How do you grip a protein surface that mixes charges with small oily patches? Burying a greasy side chain can pay, but every polar group stripped of water needs a new partner. That was the problem posed by this site, a spread of loops, strands and helices on a bacterial lipoprotein.

Here is the target: MKLPAAGLAVTLACASAPTRDPGNCATPADRAEVLQIQVGWNRTDVPGRPPVADASRPSRDVRQAESLAKDLLAQCRNGASMESLQDRYSEVPAGSVVVGRQAKVPFKTVALCLRENECALVRSSLAFHVVKRIG

And here is the starting minibinder, 80 residues long: MEEESDSDIENPDPEADKVQERIEELAERMTDEQVQEIIKAKKKSSYDELIKEMEKLASPDGGASYDARNLLLFAAQNMD

All the structures and binding effects came from computation, and none was tested at the bench. Each round altered the baseline, the best design up to that point.

We began with Y66L, in the binder's fourth helix. Tyr66 lay against the target's Ser56, Arg57 and Pro58 and hydrogen-bonded to its Glu91. When leucine was put there, predicted binding went down. It kept the first three neighbors but lost Glu91, probably because it is shorter and has no hydroxyl.

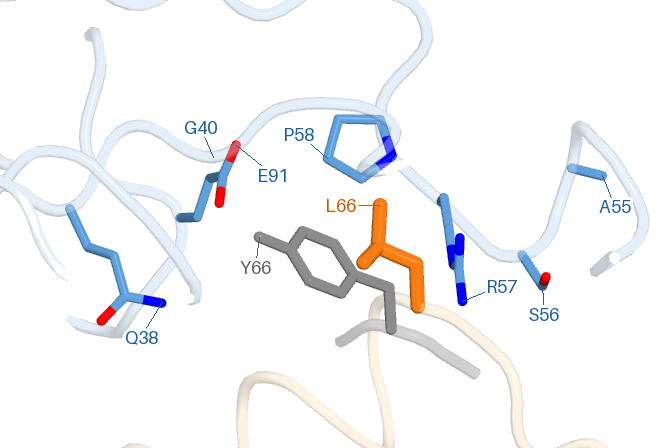
Y66L near the target's Ser56, Arg57, Pro58 and Glu91, with the old side chain gray, the new one orange and target residues blue. These views use one predicted model apiece and draw its polar contacts as dashes; a bond that most other predictions lack is treated as absent in the text.

Next came D17P, Q20W and R69D. In the binder's first helix, Asp17 hydrogen-bonded to target Ser125 and Gln20 to the backbone of target Lys104; in the fourth, Arg69 paired with target Asp54. With these changes, the modeled hold loosened drastically. No reliable pose emerged. A helix strained by proline, crowding by tryptophan and repulsion between aspartates were all plausible, but could not be separated.

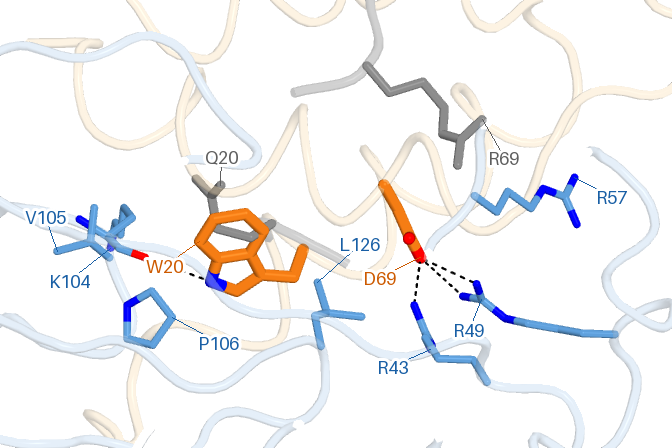
Q20W and R69D, with the target's Arg57, Lys104, Pro106 and Leu126.

S5K altered the binder's N-terminal loop, where serine made no lasting contact. The mutation boosted predicted affinity and became the baseline. Lysine found no steady partner either. Elsewhere, binder Leu73 gained target Leu126 while binder Asn70 left target Val92, but the contacts offered no clear explanation.

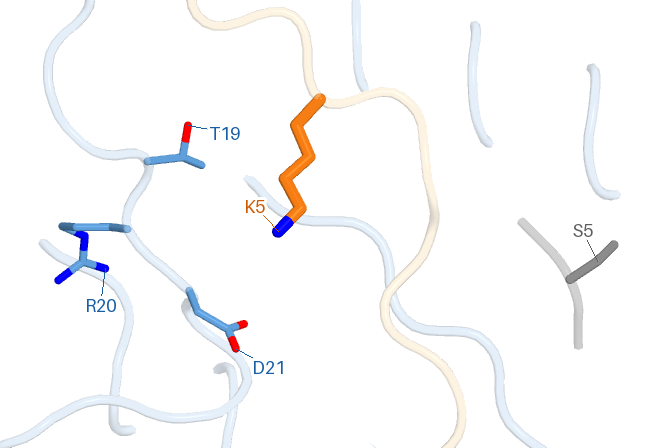
S5K, with the old binder laid onto the new pose, near the target's Thr19, Arg20 and Asp21.

Round four combined A16G, G63K and Q77Y. Binder Ala16 rested on target Lys104 and Val105, binder Gly63 had no regular partner, and binder Gln77 touched target Val105 and hydrogen-bonded to target Gln36. The variant was predicted to perform on par with the baseline, and was set aside. Tyrosine reached the target's Gln38, Val97 and Phe107, while glycine gave up most of alanine's packing, so gains and losses may have canceled.

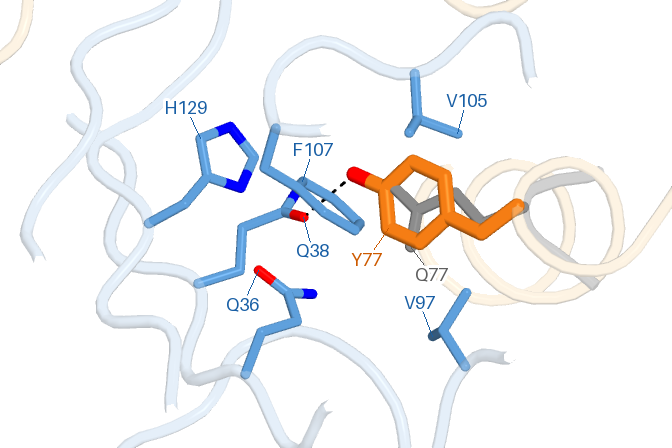
Q77Y among the target's Gln36, Gln38, Val97, Val105 and Phe107.

A16G returned alongside L71K and F74Q. In the fourth helix, leucine and phenylalanine both leaned on target Pro93, the latter also on target Val92. With all three, the modeled binder held the target just as firmly. Lysine and glutamine kept those contacts, suggesting that the carbon stems of polar side chains could cover this patch.

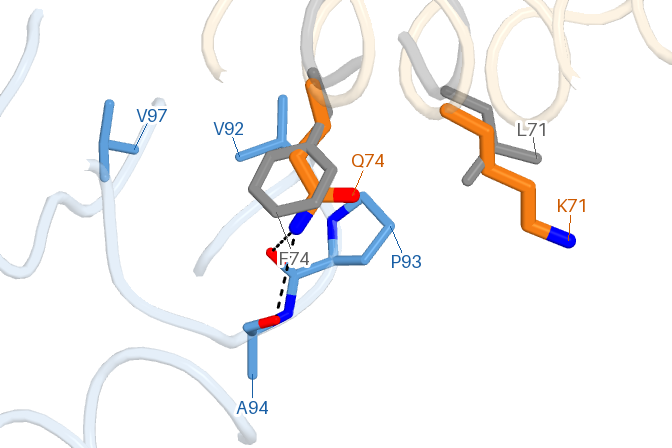
F74Q and L71K beside the target's Val92 and Pro93.

D80N neutralized the binder's terminal side chain, which had no stable contact. Carrying it, the binder was predicted to bind like the baseline. Asparagine stayed out of the interface too.

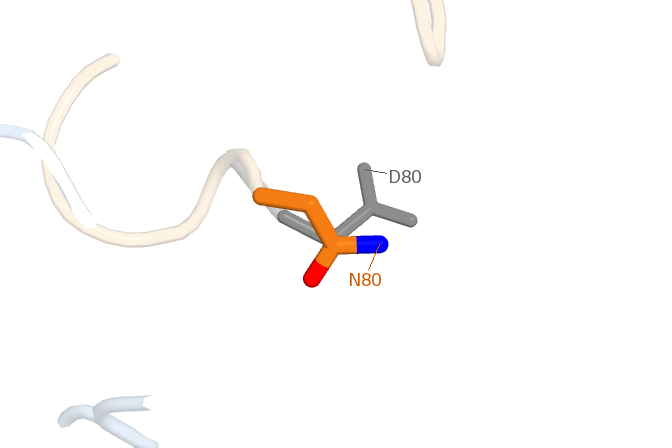
D80N, with no target residue close enough to draw.

Then came E3S, E10D and A16G. Binder Glu3 was free of the target, Glu10 grazed target Arg123, and Ala16 sat on target Lys104 and Val105. When these were applied, computed binding stayed flat. Both loop positions remained peripheral and glycine again made only glancing contact, so alanine's methyl seemed dispensable.

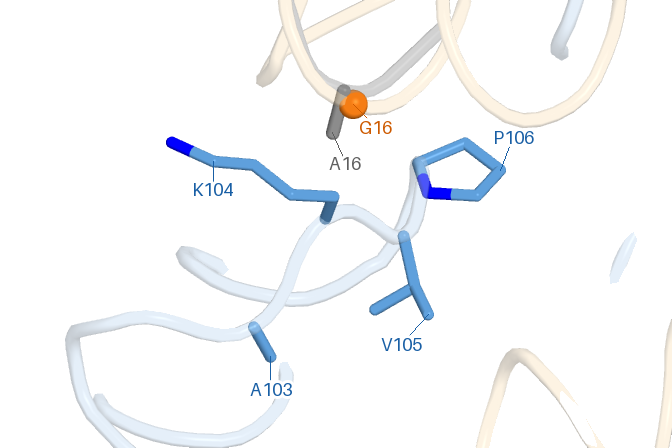
A16G facing the target's Lys104, Val105 and Pro106.

Round eight joined A16G to A64V, at a loop position with no steady partner, and Y66H, at the tyrosine that bonded to target Glu91. The predicted hold loosened. Valine merely brushed target Ser56; histidine bonded to the backbone of target Ala55 and Ser56 but lost Arg57 and Glu91. Given the leucine result, I suspected the missing tyrosine, although this round did not isolate it.

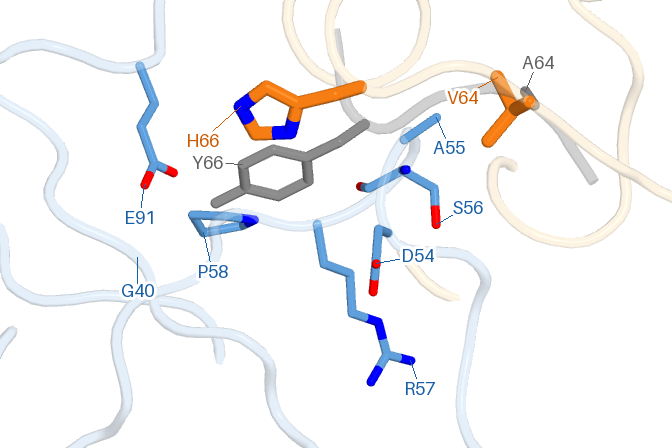
Y66H and A64V near the target's Ala55, Ser56, Arg57 and Glu91.

Y47R took us to the third helix, where tyrosine lay against target Lys104 and bonded to its backbone. The mutation spared predicted affinity. Arginine kept the packing without the bond, which apparently mattered little.

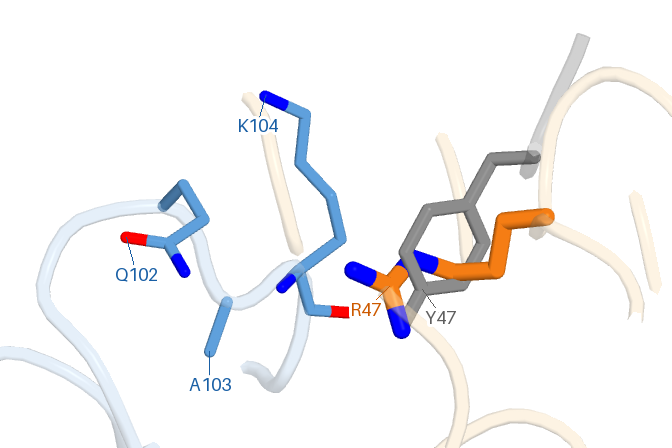
Y47R beside the target's Ala103 and Lys104.

Round ten brought together A64S, F74Q and Q77Y. The alanine lacked a partner, the phenylalanine covered target Val92 and Pro93, and the glutamine met target Gln36 and Val105. In the model, this variant performed better than the baseline and replaced it. Binder Ser64 only skimmed target Ser56. Gln74 kept its packing and added a hydrogen bond to the backbone of target Pro93, while Tyr77 bonded to target Gln38 and lay on target Val97 and Val105. Pairing packing with hydrogen bonds may have suited this mixed surface. But F74Q and Q77Y had each appeared in a neutral combination, so the credit belonged to the set.

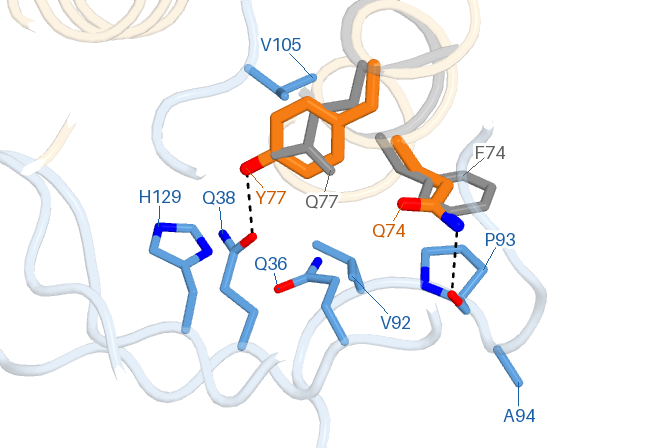
Q77Y and F74Q, with the target's Gln38, Val92, Pro93 and Val105.

N11G removed a loop side chain that scarcely reached target Val110 and Val122. With it, the binder was predicted to hold the target just as firmly. Glycine also stayed at the margin, so there was presumably little to lose.

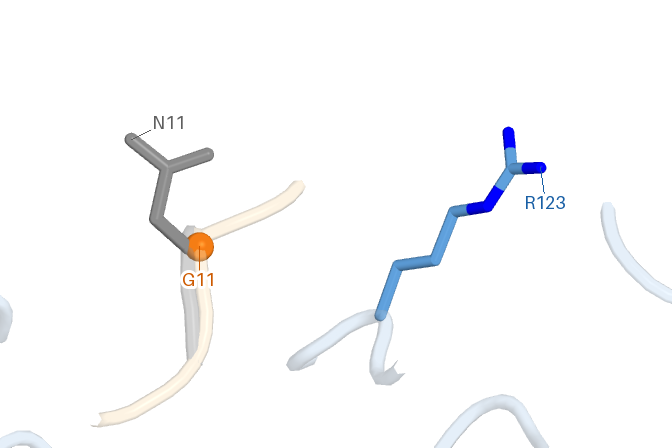
N11G near the target's Arg123.

D17N swapped acid for amide where the binder's aspartate nestled against target Ser124 and Ser125, bonding to both the backbone and side chain of Ser125. Carrying it, the binder was predicted to bind worse than the baseline. Asparagine kept the backbone bond but lost the other. A charged carboxylate is the stronger hydrogen-bond acceptor, which may explain this, though contacts along the binder's N-terminal loop shifted too.

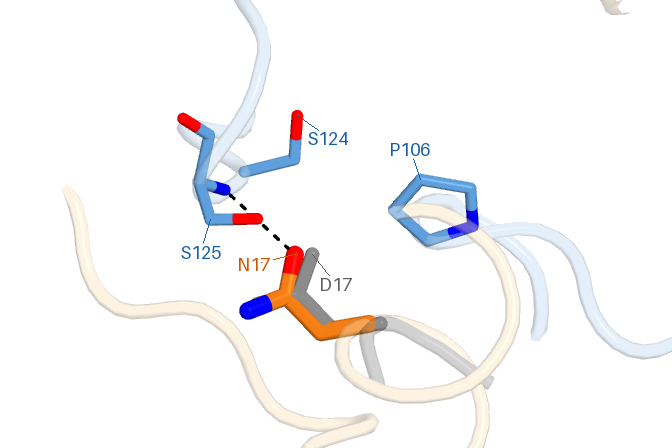
D17N beside the target's Ser124 and Ser125.

L71K was then tried alone, at the leucine resting on target Pro93. When it was applied, predicted binding stayed flat. Lysine again touched the proline, probably leaving its charge in water.

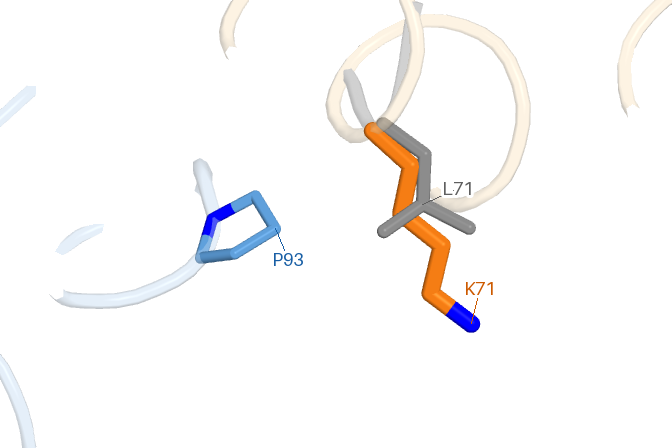
L71K against the target's Pro93.

Next were P12V, Q20M and G63K. The proline touched target Pro106 and Ser124, the glutamine touched target Pro106 and bonded to the backbone of target Lys104, and the glycine had no partner. The modeled hold was unchanged. Valine added target Val122, methionine traded the bond for packing on Lys104, and lysine hardly reached the target. These looked like even exchanges.

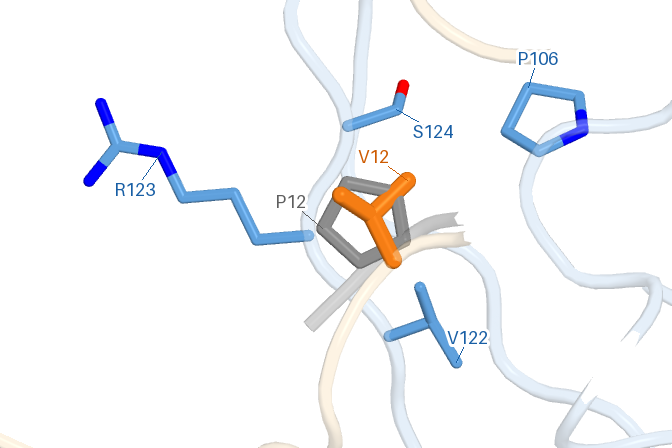
P12V among the target's Pro106, Val122 and Ser124.

N78Q lengthened a fourth-helix side chain that only grazed target Ser96, Val97 and Val98. The mutation left predicted affinity intact. Glutamine bonded to the backbone of Ser96, perhaps merely replacing a bond to water.

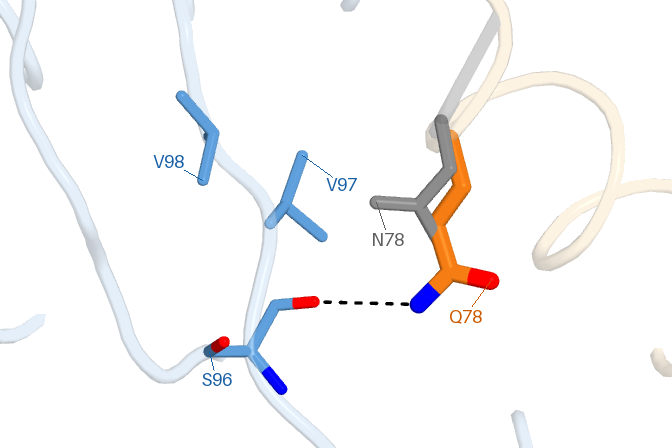
N78Q near the target's Ser96, Val97 and Val98.

E10K reversed a charge. In this baseline, binder Glu10 sat near the like-charged target Asp21 and paired its backbone with target Leu121 and Arg123. The variant performed on par with the baseline in the model. Lysine formed a salt bridge with Asp21 and kept the backbone pairing. Water may have screened these charges too well for the reversal to matter.

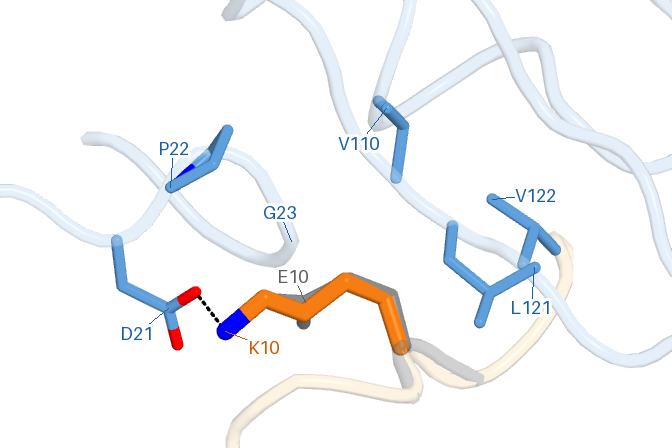
E10K with the target's Asp21, Pro22, Val110 and Leu121.

L73V shortened the binder leucine that lay on target Leu126. With it, the modeled binder held the target just as firmly. Valine touched target Val92 instead, apparently exchanging one oily contact for another.

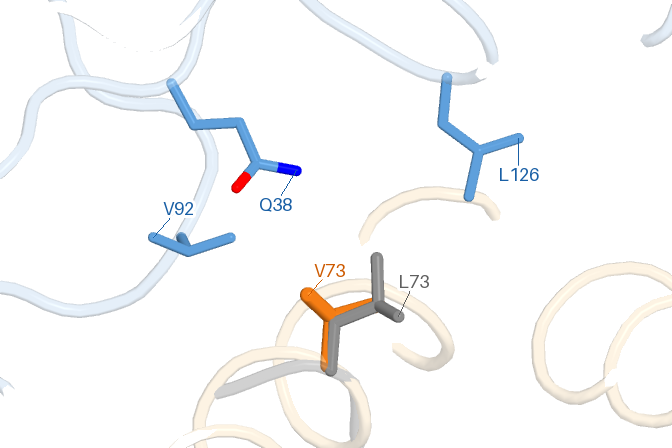
L73V near the target's Val92 and Leu126.

Q20I returned to the glutamine that touched target Pro106 and bonded to the backbone of target Lys104. Carrying it, the binder was predicted to bind like the baseline. Isoleucine, like methionine, rested on both residues, suggesting that packing could stand in for the bond.

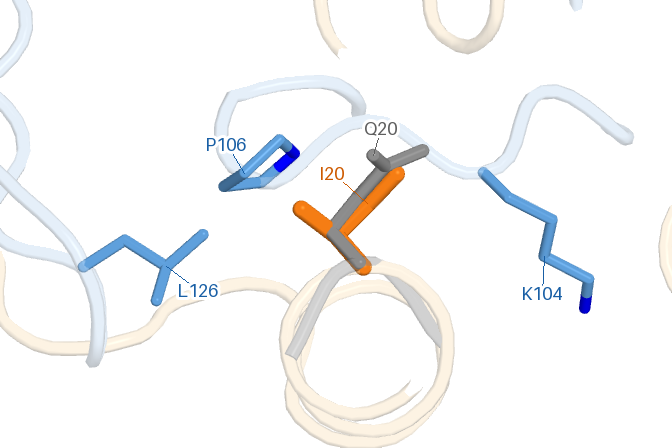
Q20I beside the target's Lys104 and Pro106.

The best design overall was therefore the one from round ten, carrying S5K, A64S, F74Q and Q77Y. It had a confidently modeled interface and was predicted to bind better than the start.

Here is its sequence: MEEEKDSDIENPDPEADKVQERIEELAERMTDEQVQEIIKAKKKSSYDELIKEMEKLASPDGGSSYDARNLLLQAAYNMD

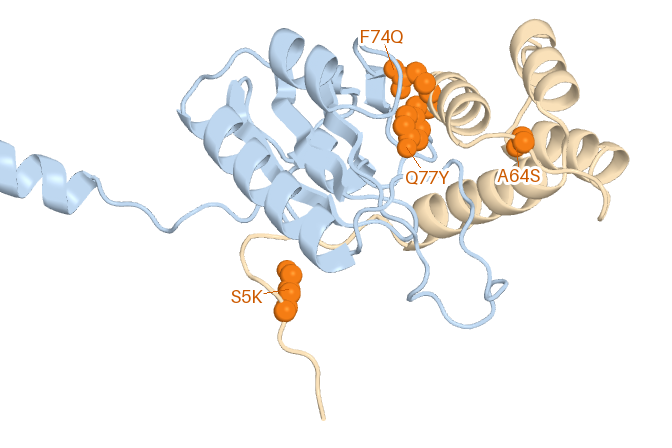
The final complex, with the target pale blue, the binder pale orange and side chains that differ from the start as orange spheres.

So what did this target want? The predictions favored a binder with aspartate at 17, gripping target Ser125, and tyrosine at 66, spanning from the target's Ser56 loop to its Glu91. They favored glutamine at 74 over target Pro93 and tyrosine at 77 by target Gln38 and Val97, taken together with serine at 64, and also lysine at 5, for reasons that stayed unclear. Binder Glu21, Glu24 and Glu28 faced target arginines, though their worth was never tested directly.

Binder positions 10, 20, 47, 71 and 73 each accepted an alternative that preserved some packing, and a new salt bridge or hydrogen bond did not guarantee a predicted gain. The things to avoid, by these models, were neutralizing binder Asp17, shrinking binder Tyr66, and combining proline at 17 with tryptophan at 20 and aspartate at 69.